# Antibody replacements against UPF0325 protein VFMJ11_2099

Target, Aliivibrio fischeri UPF0325 protein VFMJ11_2099: MYPHLVSLGISEPEKIERYSLRQEAHKDILKIYFSKQKGELFAKSVKFKYPRQVKNVLVDSGSHRYKETTEINRNLTLIIDELNKITRPEKETPTDVKKKILKDLRHLEKVVASKIEEIEKDLEKL

Starting heavy (HC) and light (LC) chains, each numbered sequentially: VH: QITLKESGPTLVKPTQTLTLTCTFSGFFLSISHVDVSWIRQPPGKALEWLALIKADDQKGNNPSLKSRLTVTKDTSKNQVVLTMTNMDPVDTATYYCARMNEDVSYDYWGQGTLVTVSS VL: DIQMTQSPSSLSTSVGDRVTITCRASQGDFDNLAWYQQKPGKAPKLLIYEADFLESGVASRFSGSGSGTDFTFTISSLQPEDVATYFCQQAYGSTVTFGQGTKLEIK

Co-folded model of the target and the binder:
Amino acid sequence: MYPHLVSLGISEPEKIERYSLRQEAHKDILKIYFSKQKGELFAKSVKFKYPRQVKNVLVDSGSHRYKETTEINRNLTLIIDELNKITRPEKETPTDVKKKILKDLRHLEKVVASKIEEIEKDLEKL
Amino acid sequence: QITLKESGPTLVKPTQTLTLTCTFSGFFLSISHVDVSWIRQPPGKALEWLALIKADDQKGNNPSLKSRLTVTKDTSKNQVVLTMTNMDPVDTATYYCARMNEDVSYDYWGQGTLVTVSS
Amino acid sequence: DIQMTQSPSSLSTSVGDRVTITCRASQGDFDNLAWYQQKPGKAPKLLIYEADFLESGVASRFSGSGSGTDFTFTISSLQPEDVATYFCQQAYGSTVTFGQGTKLEIK
Repeated sequence: MYPHLVSLGISEPEKIERYSLRQEAHKDILKIYFSKQKGELFAKSVKFKYPRQVKNVLVDSGSHRYKETTEINRNLTLIIDELNKITRPEKETPTDVKKKILKDLRHLEKVVASKIEEIEKDLEKL
Repeated sequence: QITLKESGPTLVKPTQTLTLTCTFSGFFLSISHVDVSWIRQPPGKALEWLALIKADDQKGNNPSLKSRLTVTKDTSKNQVVLTMTNMDPVDTATYYCARMNEDVSYDYWGQGTLVTVSS
Repeated sequence: DIQMTQSPSSLSTSVGDRVTITCRASQGDFDNLAWYQQKPGKAPKLLIYEADFLESGVASRFSGSGSGTDFTFTISSLQPEDVATYFCQQAYGSTVTFGQGTKLEIK
């Protein structure tokens, strides 16, 4: 039951595997990727663009001073909430967050080690 | 600066096997999330995709040529290799290697190498 | 597999003119179409990715639009250095497909 995804024309939301969200200029770009069939190299995807909304926000109530800001489209936030239910069907635990952080650190460690090895090889040529 | 360079024979006789090597500089195949393709262009004609090897080593071939093509990756040499069997004069073309980014577009190309197939 | 039909096959027009090239895919719902410029003796150069994003360092007179099966490439004001062959490209399923190309010349 995903009414906001259905309103985008996505008839089979259960086939969604992942999504990406990026900001380009003053727009948010949502890309939705569907499950690949076995042997396929490229996932089917669809793209949606959402202009950021301009909002005046009070920054000093004493002087009644306002500052113009931009914020994410409200419909996009509702769509993201549905996408998160599909792609993350269970709530993440603190342990899951720790595992992800450690995995990212392990990747960084490998990149640094690879660069150090490259530098050591270059130094040996002296 | 990222560069790709094709190397291999420029003249091949009919029925022989072509082996082309793409060497990458400024970029490591071992730690990147990019795919590599071989693409050819007969003189004055359209581009034809030949083969692809993905960052995760999944492979794809042009179905019209699939039995003739082998693509491999040697991350220790920062190279991708195309092997194409049973060459014919119609296979005369400029052969390119190209890097496919996450947006499924070829953002870097080699200069190309003309391979002539004749007796 | 996807067939890409590019139109026109050749085009001759004047400096300053607006140029429009179309690419039609045999199957829809894919916004990963790219446009390339190729000058004689050179490798293709990426201009537009994901149908309508301008590649870094590419002049703003180039643009792309479209979705699904129908895509358009536009040069807003043709310059002498834009003489080239232009290709569309898409990747779908297990193949990558290029359009047949449009040769652009100046009258």

All structures here were modeled, so every binding effect is a prediction rather than a measurement.

## The target's F42 loop and neighboring strands

The first variant changed A to W at LC position 91, which touched target F42, and G to Y at LC position 93, whose backbone hydrogen-bonded to target L41 and F42. It ranked about level with the start, which remained the current lead. LC W91 added target A43 and K44, and LC Y93 reached target K38 through E40, but the pose shifted and the F42 backbone bond disappeared.

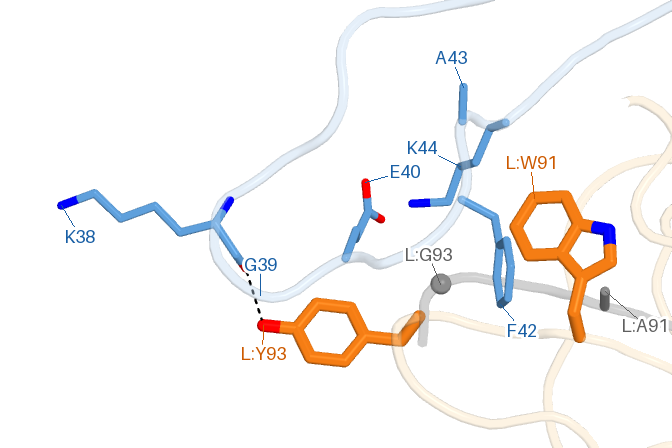
LC A91 to W and G93 to Y near target K38, E40, F42 and K44, with old side chains gray, new ones orange and target residues blue. Dashes in these pictures mark polar contacts in a single prediction; the text counts only contacts that most of the models share.

Next came Q to F at HC position 58, beside target E40 and L41, and F to R at LC position 53, against target E24, I29 and K47. Predicted binding was essentially unchanged. In a shifted pose, LC R53 paired with target E24 but approached target R22, so attraction and repulsion may have canceled.

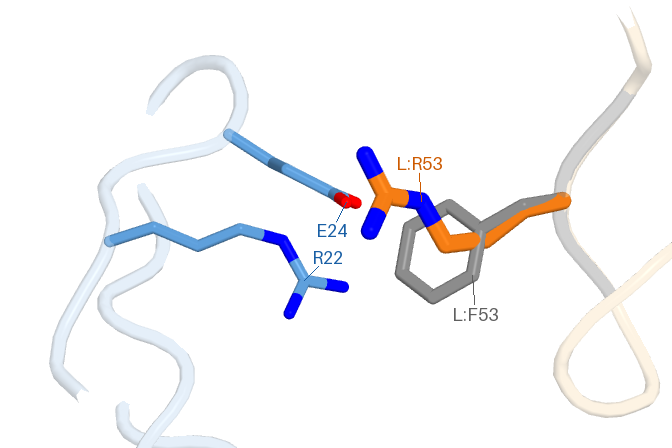
LC F53 to R, with target R22 and E24.

G to M at HC position 60 and D to Q at LC position 31 replaced residues that grazed target L41 and K47, respectively. This variant ranked worse. HC M60 rested against L41, but HC K54 and Q58 lost their hydrogen bonds to the loop's backbone, possibly through crowding.

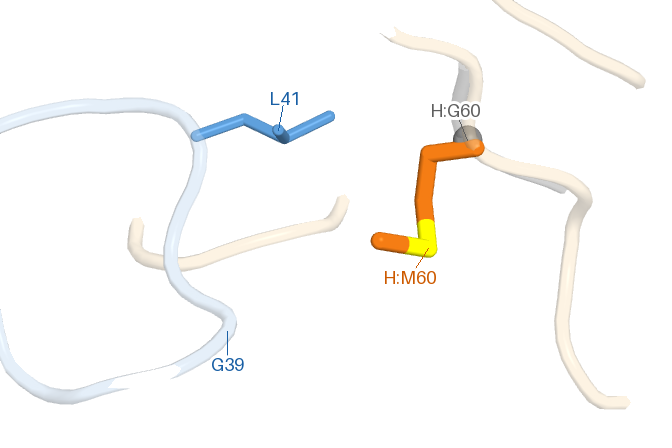
HC G60 to M, with target G39 and L41.

The following variant combined H to Y at HC position 33, which had no steady contact, with Q to E at HC position 58 and G to W at LC position 93, both on the target loop, and F to D at LC position 53, on the strands. It was predicted to bind better and became the current lead. HC E58 formed a salt bridge with target K36, as did LC D53 with target R22, K47 and K49. LC W93 covered target Q37, G39 and E40, while HC Y33 found no steady partner. The acids plausibly suited this basic surface despite nearby target E24, though no replacement was isolated.

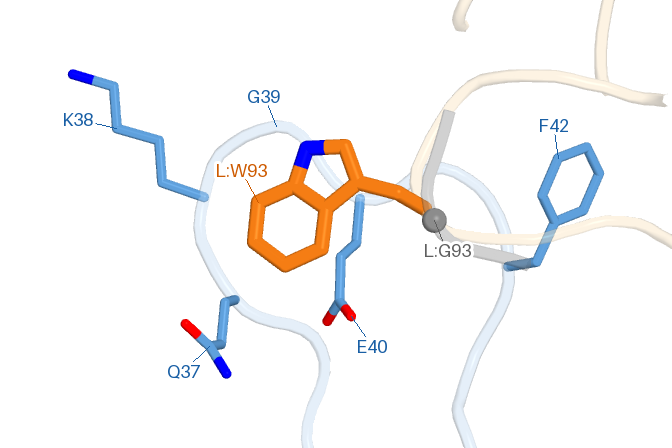
LC G93 to W, with target Q37 through E40 and F42.

S to D at HC position 30, without steady contact, and T to F at LC position 95, skimming target F42, accompanied two replacements of salt-bridging residues: E to G at HC position 58 and D to W at LC position 53. The result ranked far worse. It could not be placed reliably on the target, so blaming the lost salt bridges is conjecture.

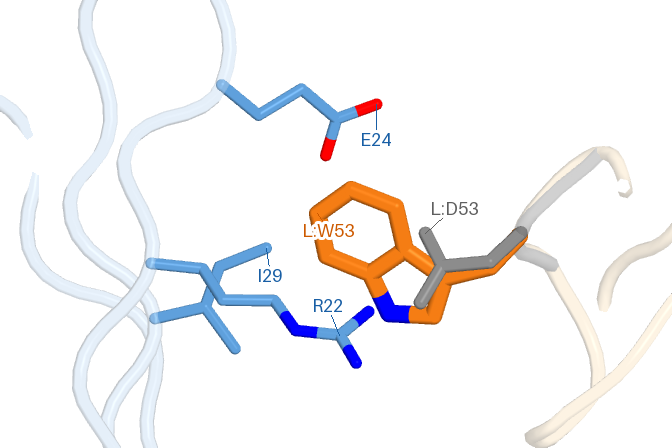
LC D53 to W, with target R22, E24 and I29.

## Around target K44 through K49

F to S at HC position 28 and F to D at LC position 30 removed two rings, the first lacking steady contact and the second leaning on target K44. The ranking hardly moved. LC D30 only brushed target A43 through S45, but a shifted pose added HC contacts that perhaps compensated.

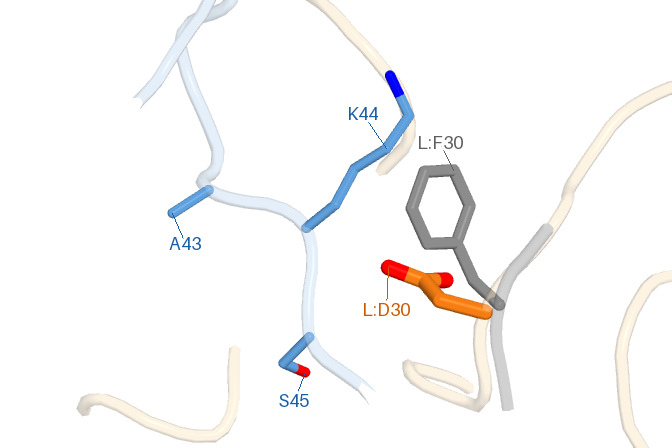
LC F30 to D, with target A43, K44 and S45.

Both replacements were repeated with Y to G at HC position 33, still unengaged, and W to G at LC position 93, which covered the loop. Predicted binding again matched the current lead. LC G93 bonded to the backbone of target L41 and F42, LC D30 touched target K44, and the HC G33 backbone bonded to target R106. The tryptophan seemed dispensable in this combination.

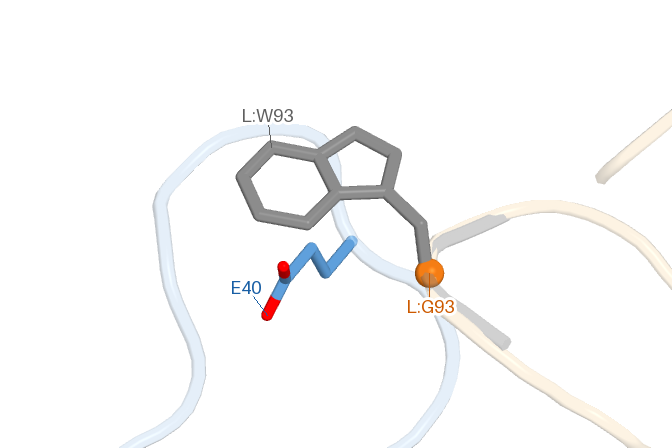
LC W93 to G, with target E40.

Another variant changed F to Y at unengaged HC position 28 and M to I at HC position 100, against target F42. It also carried E to Y at LC position 50, which bridged target K31 and K47, and D to E at LC position 52, which bridged target K47 and K49. It ranked about the same. HC I100 still met F42 and LC Y50 hydrogen-bonded to target S45 and V46, but LC E52 made no salt bridges, suggesting a trade-off.

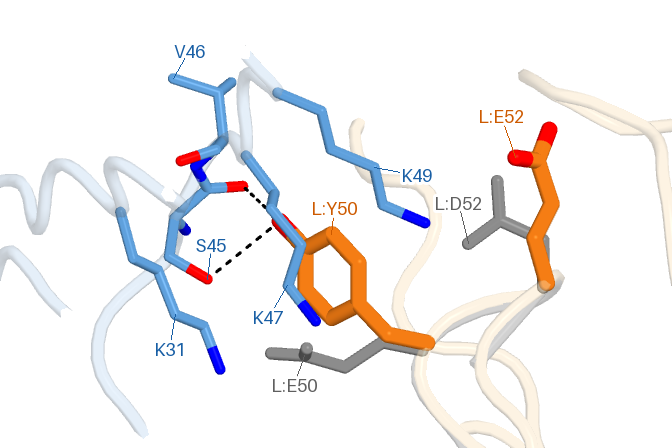
LC E50 to Y and D52 to E, with target K31, S45, V46, K47 and K49.

E to Y at LC position 50 was then paired only with D to E at LC position 31, which faintly contacted target S45 through K47. This pair ranked better and became the current lead. LC Y50 lay against target K31, S45 and K47, hydrogen-bonding to S45 and the strand backbone. Since LC E31 had no steady contact, tyrosine's ring and hydroxyl were the likelier cause, this time with LC D52 retained.

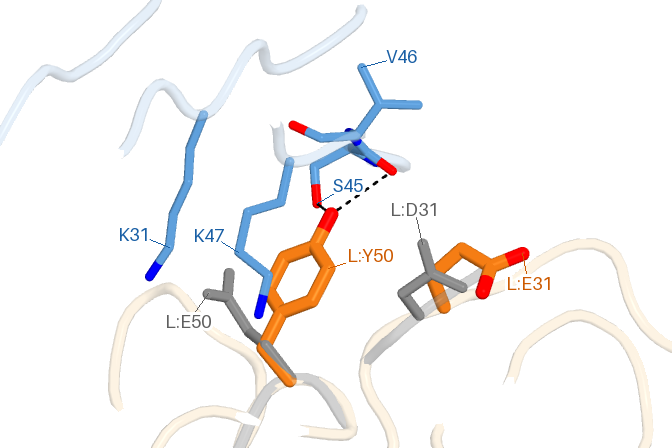
LC E50 to Y and D31 to E, with target K31 and S45 through K47.

D to S at HC position 56, which lacked a steady partner, came with F to D at LC position 30, now touching target F42 and K44. The variant was predicted to bind worse. LC D30 merely skirted target K44 and S45. The ring may have mattered more than before because it now reached F42.

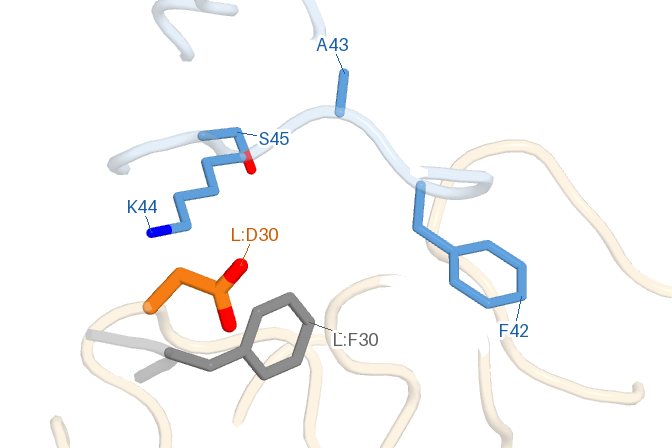
LC F30 to D, with target F42 through S45.

E to Q at HC position 58, paired with target K36, and Y to E at LC position 50, along the target S45 strand, restored two starting residues. Together they ranked slightly worse. The pose shifted and the K36 bridge and S45 bonds vanished, though LC E50 regained salt bridges to target K31 and K47, perhaps softening the loss.

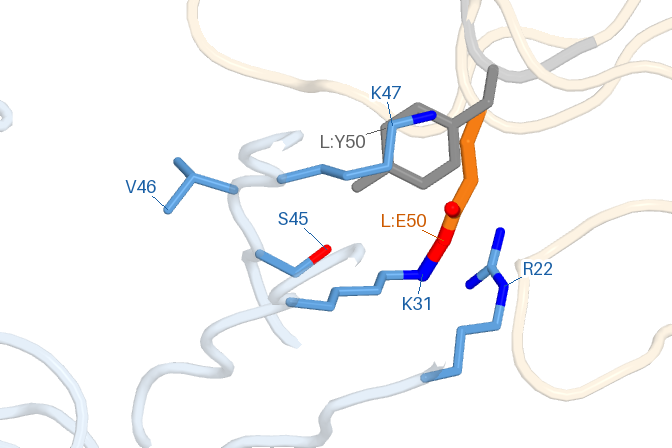
LC Y50 to E, with target R22, K31 and S45 through K47.

A broader reversion changed Y to H at HC position 33, marginally near target D104 and R106, Y to E at strand-bound LC position 50, D to F at salt-bridging LC position 53, and W to G at loop-covering LC position 93. It ranked worse than the current lead. In an altered pose, LC F53 touched target R22, E24, I29 and K47 without offering a countercharge, one plausible cost among several.

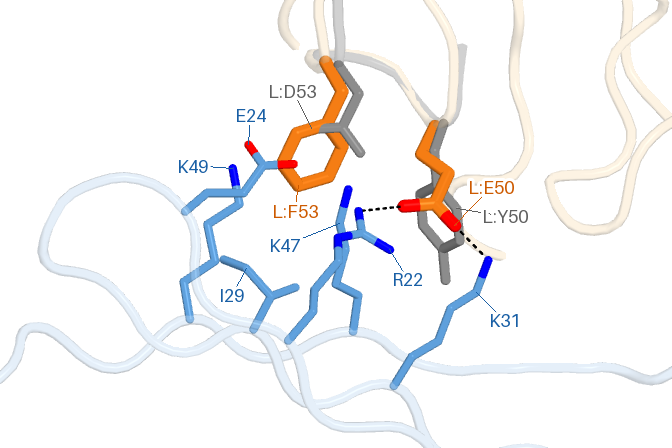
LC Y50 to E and D53 to F, with target R22, E24, I29, K31, K47 and K49.

## The pocket for target F42 and its rim

V to L at HC position 104, against target F42, was combined with E to D at LC position 31, which had no steady contact. Predicted to bind better, this variant became the current lead. HC L104 still touched F42, and LC D31 stayed unengaged. LC W93 gained a backbone bond to F42 while leaving target Q37 and G39. The larger leucine probably filled the pocket more snugly.

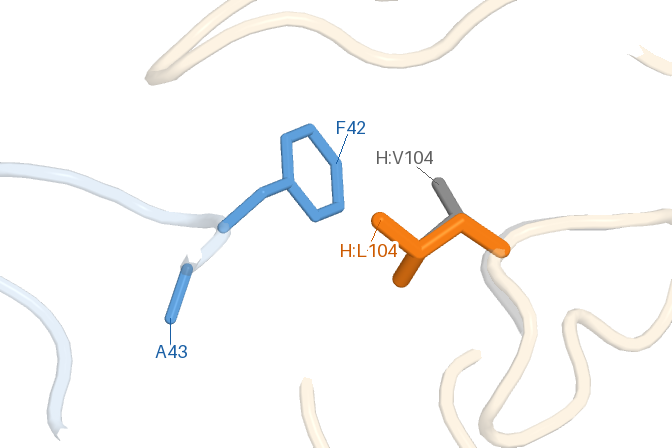
HC V104 to L, with target F42 and A43.

Next were I to V at unengaged HC position 31, E to Q at HC position 58, bridging target K36, W to G at LC position 93, against target E40 and K44, and S to T at LC position 94, grazing the loop. The combination ranked worse. HC V31 reached target H107 and LC T94 stayed peripheral. HC Q58 held K36 by only a hydrogen bond, and LC G93 kept just the backbone bond to target L41, suggesting a looser grip on the loop.

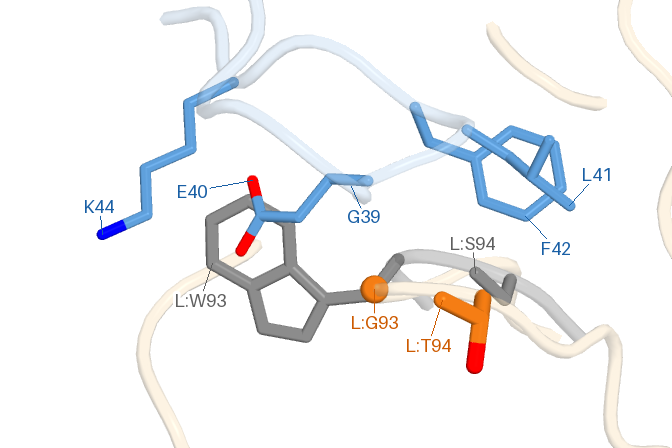
LC W93 to G and S94 to T, with target G39 through F42 and K44.

K to L at HC position 54, bonded to the target L41 backbone, joined D to F at LC position 53, by then bridging target R22, K31, K47 and K49. Y to T at LC position 92 and S to K at LC position 94 altered marginal loop contacts. This variant was predicted to bind far worse. The pose moved, with HC L54 against L41 and LC F53 against target I29, K47 and K49. Exchanging polar bonds for nonpolar contact probably hurt, although the replacements could not be separated.

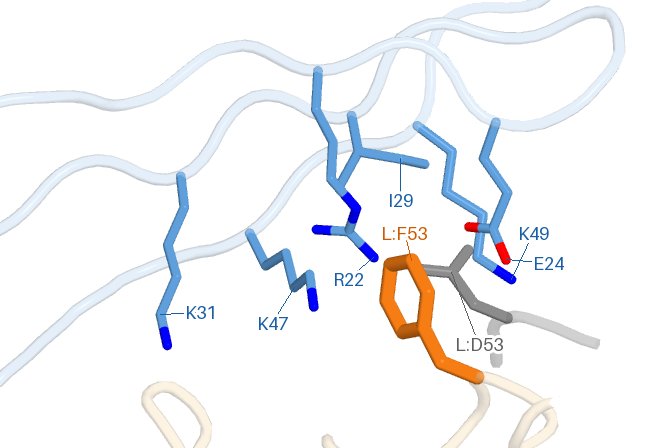
LC D53 to F, with target R22, E24, I29, K31, K47 and K49.

E to M at HC position 58 replaced the partner of target K36, and F to I at LC position 30 replaced the ring over target F42 through K44. The pair ranked worse. HC M58 retained target L41 without the salt bridge, and LC I30 made no steady contact. Either loss could have been responsible.

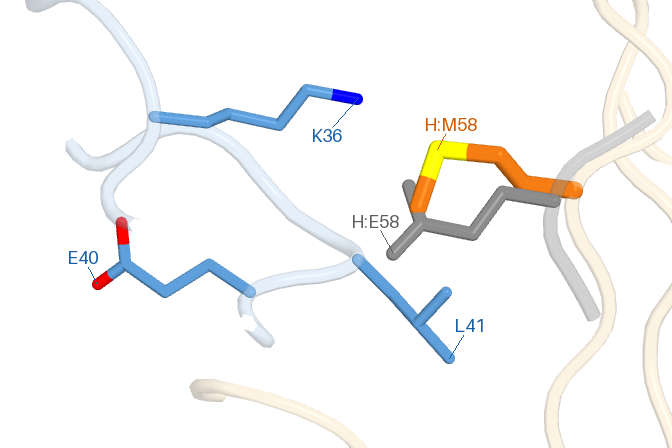
HC E58 to M, with target K36, E40 and L41.

## The whole interface

The best design carried HC Y33, E58 and L104 with LC Y50, D53 and W93. It ranked far better than the start, with moderate confidence in its modeled interface.

Final sequences: VH: QITLKESGPTLVKPTQTLTLTCTFSGFFLSISYVDVSWIRQPPGKALEWLALIKADDEKGNNPSLKSRLTVTKDTSKNQVVLTMTNMDPVDTATYYCARMNEDLSYDYWGQGTLVTVSS VL: DIQMTQSPSSLSTSVGDRVTITCRASQGDFDNLAWYQQKPGKAPKLLIYYADDLESGVASRFSGSGSGTDFTFTISSLQPEDVATYFCQQAYWSTVTFGQGTKLEIK

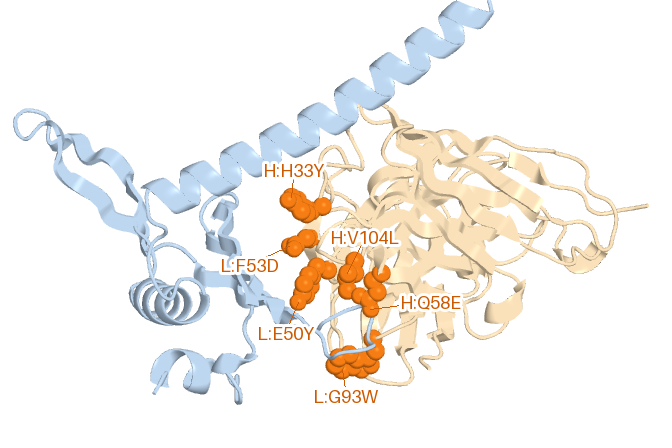
The final complex, with the target pale blue, the binder pale orange and side chains differing from the start as orange spheres.

The predictions favored a hydrophobic pocket around target F42, built from HC L52, M100 and L104 and LC F30, A91 and V96. HC K54 and LC position 93 held the loop's backbone, although the evidence for tryptophan at 93 was mixed. They also favored acids facing the target's basic residues: short aspartates at LC positions 52 and 53, HC E58 at target K36, and HC E102 and D103 at target R18 and K31. Along the target S45 strand, tyrosine appeared preferable at LC position 50.

The changes to avoid, all judged in combination, were an aromatic in place of LC D53, removing the charge of HC E58 or K54, adding bulk at HC position 60, and losing LC F30 once it reached target F42.